Side-chain requirements for a nanobody against 14 kDa phosphohistidine phosphatase

This site on 14 kDa phosphohistidine phosphatase sets the aspartates of a helix beside loops bearing methionine, glycine and aromatic residues. A binder must cover the nonpolar groups without stripping water from carboxylates that it cannot supply with polar partners. All structures and outcomes here were computed rather than measured, so each statement about binding is a prediction from a modelled interface.

Target sequence: MCTQTKAAALMANIPLADIDPSGVFKYVLIRVHSKETDDDAEVDIVRGYGWAEYHADIYDKVSEELERSGDLDCECIGGGRIKHDAQAKKIHVYGYSMGFGRANHAVSTEKLKARYPDYEVTWDNEGY

Starting nanobody sequence: QVQLVETGGGLVQTGGSLRLSCKASGRTYRIAATGWFRQAPGKERDFVAKIIFIFGSTTYADSVKGRFTISRDNASNMVYLLMNNLKPEDTAVYYCAAALEREDLGYSPSQFDYWGQGTQVTVSS

The two are predicted to dock like this:
């Protein structure tokens, strides 16, 4: 019998990237993993929204939603900013979070390229 | 939210040392910097020292430079103020304060978002 863990089943339904449809906004890279010590299920996800005053605002909202079932734990593994130019089909990932540090923007870009396969998605370690 | 608690205050002789501790609890990942301030009776709350977490950079008021050291233990959510060569003019209530992320954190109490209750330091002659 082949049965997915509850954590793995929940993770399969979590979008790898979810960002505002346009603009310049803060983003975080979040590591989601199983609360069970013998379950290695884990995924990194990108979240970015213009409503956030702080990087931690994004992390608070997303982690609270994901942890509600009691099966998942979250960790913010960095942040930055995203410029989403929907007309030009360009996304640029850069900067850092004063609280969480710089995300691995290469990882974030992989997630964004998968979500936006017809976009030019670029990154650098410049700015704030 | 974030809660801050200071410990380590007390009475000490001129030339002595104390180490103050600031324990953060709650949503501590929201804190980008911690500072120490002090307030003598009838005076304003004065900047003493700060540490910016991501850079590890420290800043000191001129009056304490060379005598005080601010440091952080990330694992325990503790920030410390080691105070050496204490003088009577160091007598004050010492507060730890936490700032959320901001681009240009300075020395003003108004830039710090959370405050502890304070701990008394008294330096006798």
């Amino acid at each position: 019998m082949c049965t997915q863990t509850k954590a793995a089943a929940l993770m399969a339904n979590i979008p790898l990237a979810d960002i505002d449809p346009s603009g310049v906004f803060k983003y975080v890279l979040i590591r989601v993993h199983s609360k069970e010590t013998d379950d290695d299920a884990e995924v990194d996800i990108v979240r970015g929204y213009g409503w956030a005053e702080y990087h931690a605002d994004i992390y608070d909202k997303v982690s609270e939603e994901l942890e509600r079932s009691g099966d998942l734990d979250c960790e913010c593994i960095g942040g930055g900013r995203i410029k989403h130019d929907a007309q030009a089909k360009k996304i640029h990932v850069y900067g850092y979070s004063m609280g969480f540090g710089r995300a691995n923007h290469a990882v974030s870009t992989e997630k964004l390229k998968a979500r936006y396969p017809d976009y030019e998605v670029t990154w650098d370690n410049e700015g704030y | 939210q974030v809660q801050l608690v200071e410990t380590g205050g007390g009475l000490v002789q001129t030339g002595g040392s104390l180490r103050l501790s600031c324990k953060a609890s709650g949503r501590t990942y929201r804190i980008a910097a911690t500072g120490w301030f002090r307030q003598a009776p009838g005076k304003e709350r004065d900047f003493v020292a700060k540490i910016i977490f991501i850079f590890g950079s420290t800043t000191y008021a001129d009056s304490v430079k060379g005598r005080f050291t601010i440091s952080r233990d990330n694992a325990s959510n503790m920030v410390y103020l080691l105070m050496n060569n204490l003088k009577p003019e160091d007598t004050a209530v010492y507060y730890c304060a936490a700032a959320l992320e901001r681009e240009d954190l300075g020395y003003s109490p108004s830039q710090f978002d959370y405050w502890g209750q304070g701990t008394q330091v008294t330096v006798s002659s």

Numbering is sequential along each chain, with no antibody scheme applied. In the starting binder, Arg27, Tyr29 and Arg30 of CDR1 faced the acidic helix, while Ala32 touched target Met98. Ile54 and Phe55 of CDR2 lay against the target's Tyr96 loop, and Leu100, Glu101 and Glu103 of CDR3 reached target Tyr54, His55 and Tyr128.

Step 1 combined Leu100Phe, Glu101Gln and Arg102Tyr in CDR3 and gave a far poorer predicted binder. Leu100 had rested on target Tyr54, Glu101 had hydrogen-bonded to target His55 and the Met98 backbone, and Arg102 had only grazed Met98. The variant could not be placed reliably. Loss of the carboxylate is a plausible cause, but no mutation was isolated.

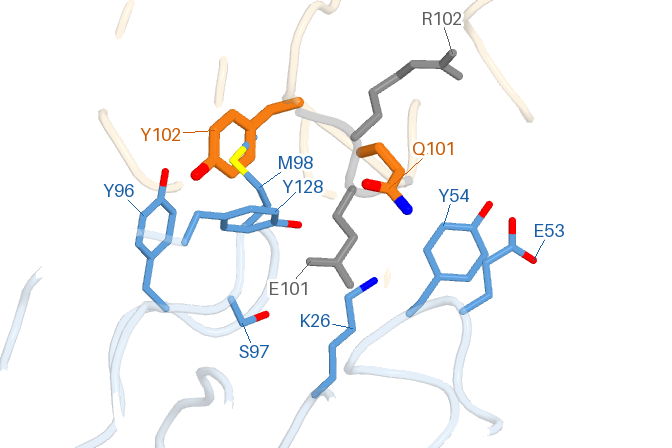
Glu101Gln and Arg102Tyr laid onto the earlier pose near target Tyr54, Met98 and Tyr128, with old side chains gray, new ones orange and target residues blue. These views use one predicted model apiece and draw its polar contacts as dashes; the text goes by what most predictions agree on, which may be fewer bonds.

Step 2, Ser110Asp in CDR3, scored about level with the starting design and was not kept. Neither side chain made a lasting contact with the target.

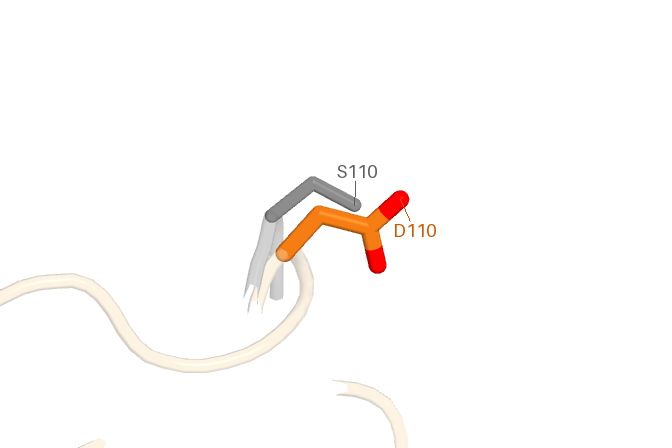
Ser110Asp, with no target residue close enough to draw.

Step 3 introduced Arg30Tyr in CDR1 with Leu105Tyr and Pro109Glu in CDR3, and the modelled interface improved greatly. Arg30 had touched target Ala56 and formed salt bridges with Asp57 and Asp60. Tyr30 lay against these residues and target Tyr54, and hydrogen-bonded to Asp57. Binder Tyr105 reached target Met98, which leucine had not, while position 109 stayed out of contact. Elsewhere, binder Ile54 gained a contact with target Gly99 and binder Glu103 a salt bridge to target Arg81, although binder Glu101 lost its hydrogen bond to the Met98 backbone. Broader aromatic packing may explain the gain. All three mutations were carried forward.

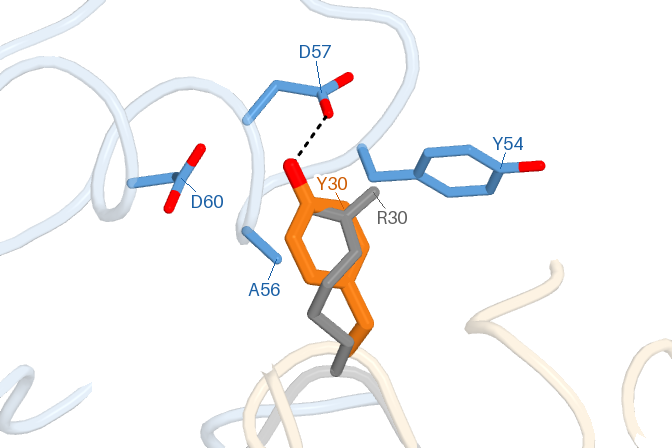
Arg30Tyr beside target Tyr54, Ala56, Asp57 and Asp60.

Step 4, Ala32Leu in CDR1, was strongly disfavored by the calculation. The alanine methyl had sat against target Met98, and with leucine no dependable binding arrangement emerged. There is probably too little room for a larger side chain.

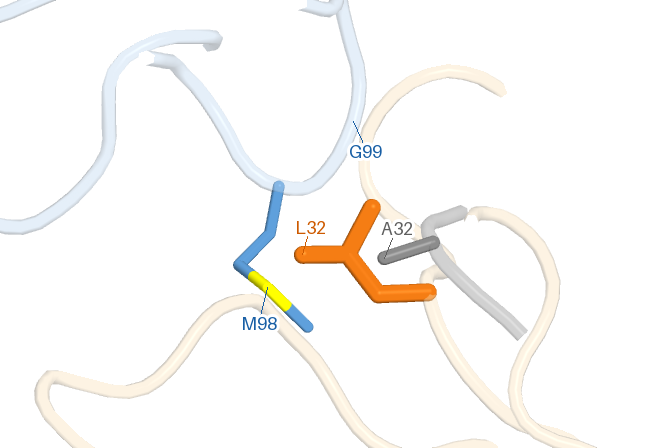
Ala32Leu beside target Met98 and Gly99.

Step 5, Tyr107Asn in CDR3, gave a better predicted binder, which became the best design so far. The tyrosine had only brushed target Met98, and the asparagine had no steady partner. The recently gained contacts with target Gly99 and Arg81 disappeared, so the contacts do not explain the improvement.

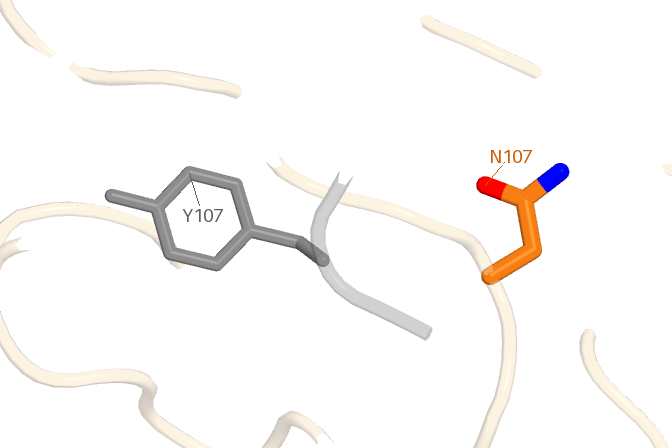
Tyr107Asn, with the old binder laid onto the new pose and no target residue near enough to draw.

Step 6 joined Ile54Val and Phe55Ser in CDR2 with Leu100Gly in CDR3, and scored far below the best design so far. Val54 kept target Met98 and Gly101 but exchanged Tyr96 for Gly99. Ser55 lost the packing that phenylalanine had provided against target Tyr96 and Met98, and target Tyr54 lost contact with binder positions 100 and 30. Together, the smaller side chains probably left too much nonpolar surface uncovered.

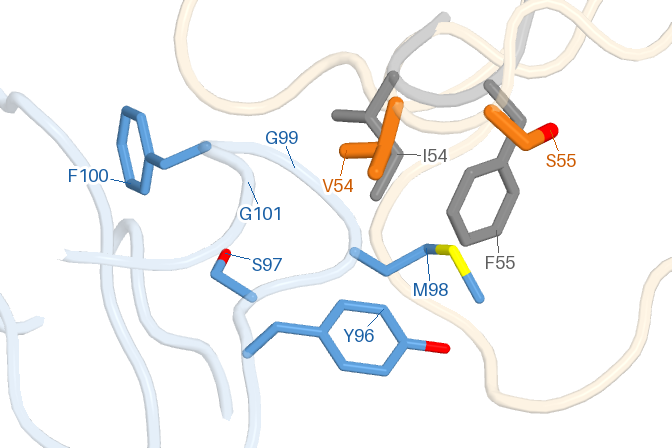
Ile54Val and Phe55Ser along the target loop from Tyr96 to Gly101.

Step 7, Asp104Glu in CDR3, left the prediction essentially unchanged and was set aside. The longer acid, like the shorter one, found no regular partner on the target.

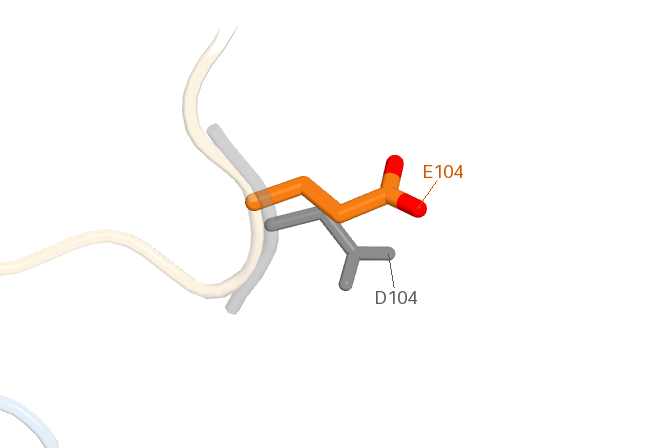
Asp104Glu, with no target residue within drawing range.

Step 8 combined Tyr29Lys in CDR1 with Leu100Lys and Glu101Tyr in CDR3, and was predicted to destabilize the complex severely. Tyr29 had packed against target Tyr59 and Phe100 while hydrogen-bonding to Asp60. Binder Leu100 had covered target Tyr54, and binder Glu101 had hydrogen-bonded to target His55. No reliable pose resulted. Lysine might seem suited to an acidic helix, but here it probably could not make up for the lost packing and hydrogen bonds.

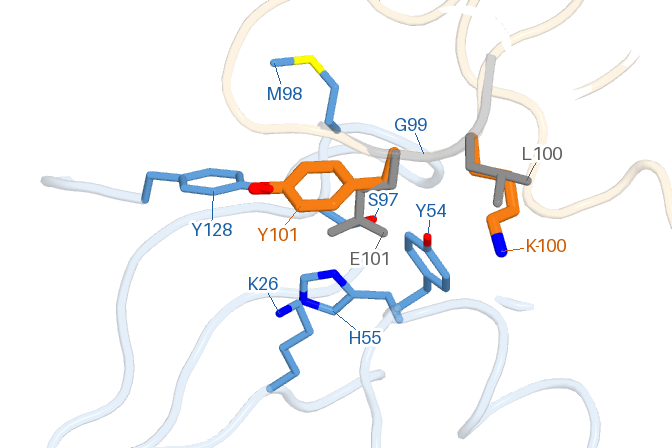
Glu101Tyr and Leu100Lys laid onto the earlier pose near target Tyr54, His55 and Met98.

In step 9, Tyr30Asn in CDR1, the modelled interface deteriorated sharply. The tyrosine had spanned target Tyr54, Ala56, Asp57 and Asp60, and without it the binder's placement became uncertain. Asparagine can also hydrogen-bond, which suggests that reach and packing surface mattered here.

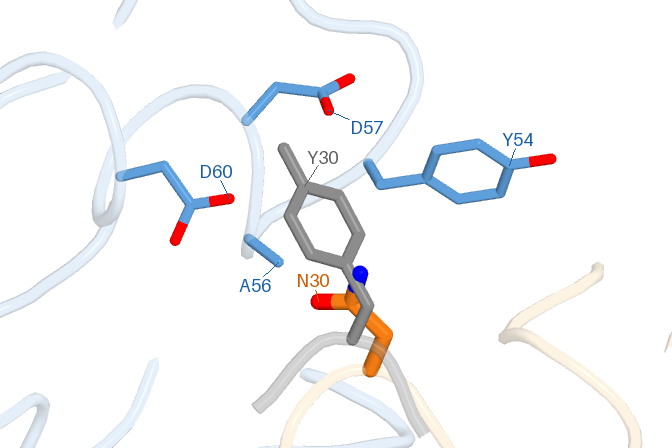
Tyr30Asn beside target Tyr54, Ala56, Asp57 and Asp60.

Step 10 repeated Ser110Asp on the best design so far, and the calculation was again indifferent. This CDR3 position remained out of contact, and the serine stayed.

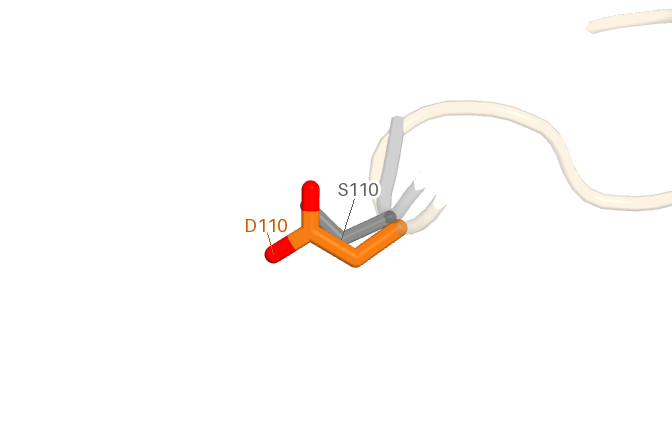
Ser110Asp, with no target residue near enough to show.

Step 11 brought together Tyr29Arg and Ala32His in CDR1 and Ile54Phe in CDR2, yielding a much poorer predicted binder. The original residues had contacted, respectively, the target's Tyr59, Asp60 and Phe100 patch, its Met98, and its Tyr96 to Gly101 loop. The variant had no trustworthy pose. Crowding at position 32 would agree with step 4, although either other mutation could have contributed.

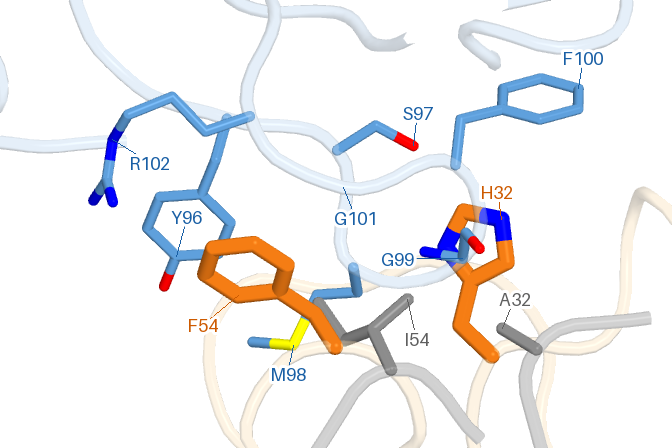
Ile54Phe and Ala32His along the target loop from Tyr96 to Arg102.

Step 12 combined Thr34Met in CDR1 with Asp104Glu and Ser110Asp in CDR3 and scored above the best design so far, so all three were retained. None of these positions touched the target steadily before or after, leaving the gain unexplained by contacts. Each acidic mutation had been neutral alone, which hints at Thr34Met or a joint effect, but the methionine was not tested separately.

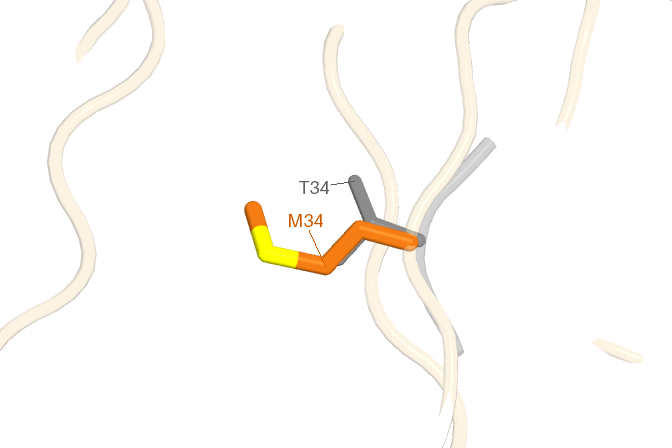
Thr34Met, with no target residue close enough to draw.

Step 13, comprising Tyr29Phe and Ala32Lys in CDR1 and Leu100Ile in CDR3, was heavily disfavored by the calculation. It removed the hydroxyl from the ring beside target Asp60, put a long charged side chain where alanine had met Met98, and altered the branching beside target Tyr54. With no reliable pose, these effects could not be separated, though crowding at position 32 is again plausible.

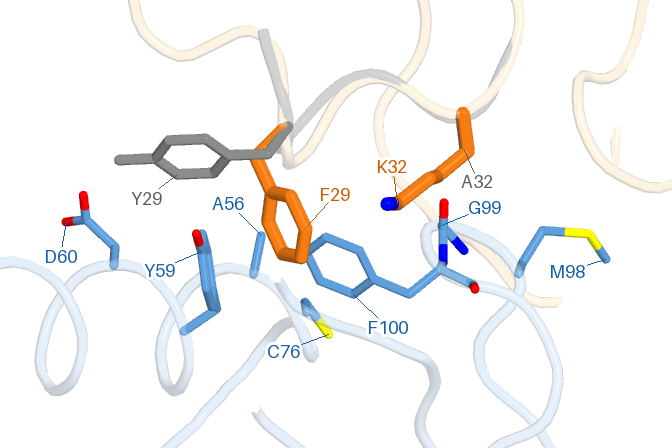
Tyr29Phe and Ala32Lys laid onto the earlier pose near target Tyr59, Asp60, Met98 and Phe100.

Step 14, the CDR1 reversion Tyr30Arg, was predicted to destabilize the complex. Arginine restored the salt bridges to target Asp57 and Asp60 but did not contact target Tyr54. Binder Tyr29 regained target Ala56, and binder Glu101 regained target Tyr54 and its hydrogen bond to the Met98 backbone, yet these did not compensate. Exposed salt bridges often repay little of the cost of desolvating their charges, so a ring with a hydroxyl may suit this surface better.

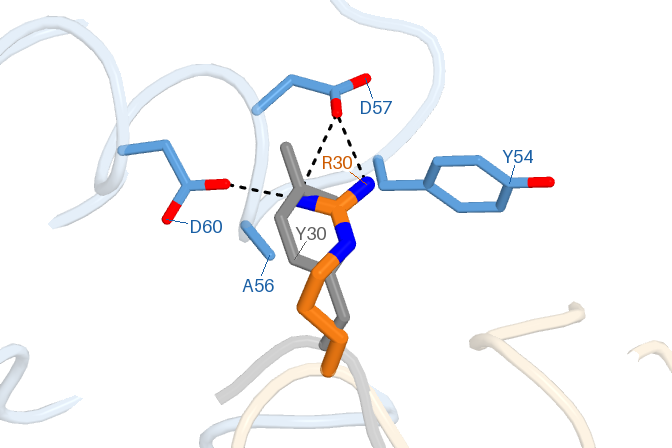
Tyr30Arg beside target Tyr54, Ala56, Asp57 and Asp60.

Step 15 paired Tyr30Arg with Tyr105Phe and Glu109Pro in CDR3, and the modelled interface deteriorated greatly. Arg30 made the same contacts as in step 14, Phe105 still lay against target Met98, and position 109 remained free. The larger loss suggests that the Tyr105 hydroxyl, Glu109 or both helped in ways the contacts do not clearly show.

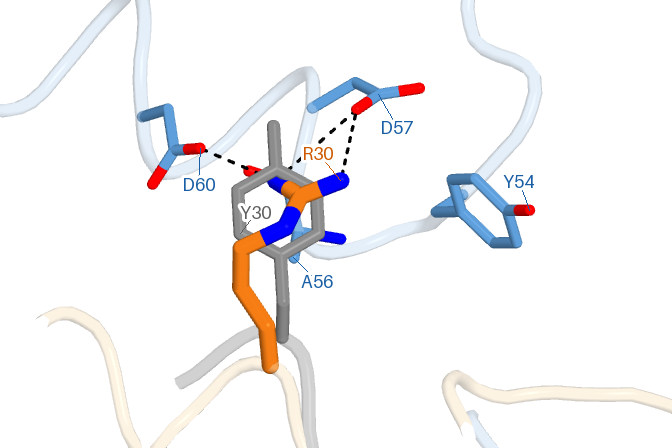
Tyr30Arg with target Tyr54, Ala56, Asp57 and Asp60.

The best design overall came from step 12 and was a far better predicted binder than the start, with a confidently modelled interface. It carried Arg30Tyr, Thr34Met, Asp104Glu, Leu105Tyr, Tyr107Asn, Pro109Glu and Ser110Asp.

Final sequence: QVQLVETGGGLVQTGGSLRLSCKASGRTYYIAAMGWFRQAPGKERDFVAKIIFIFGSTTYADSVKGRFTISRDNASNMVYLLMNNLKPEDTAVYYCAAALEREEYGNSEDQFDYWGQGTQVTVSS

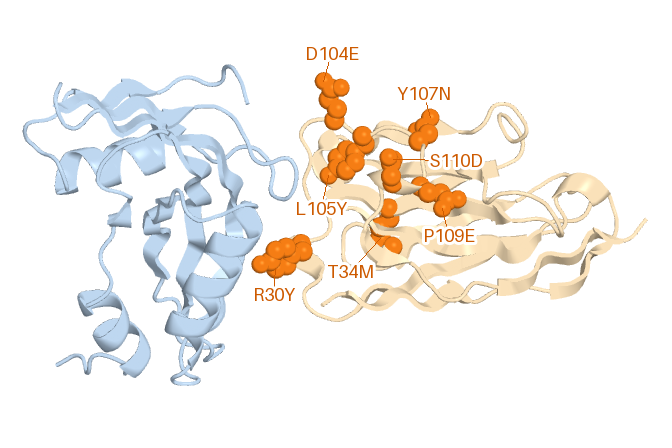
The whole final complex, with the target pale blue, the binder pale orange and side chains that differ from the start as orange spheres.

Against the target's acidic helix, the predictions favor side chains that both pack and hydrogen-bond. The clearest case is tyrosine at binder position 30, which outscored arginine and asparagine, while binder Tyr29 and Arg27 engage target Asp60. Around target Met98, they favor a small alanine at binder position 32, together with large hydrophobic or aromatic residues at 54, 55 and 105. Binder Leu100 covers target Tyr54, Glu101 hydrogen-bonds to target His55, and Glu103 rests on target Tyr128. Among these positions, only 30 and 32 were tested singly, and 27 and 103 were never varied. Outside the contact surface, the predictions prefer asparagine to tyrosine at 107. They disfavor enlarging position 32, trading the ring at 30 for a charge or a short amide, shrinking 54, 55 and 100 together, and the tested combinations that replaced Tyr29 or Glu101.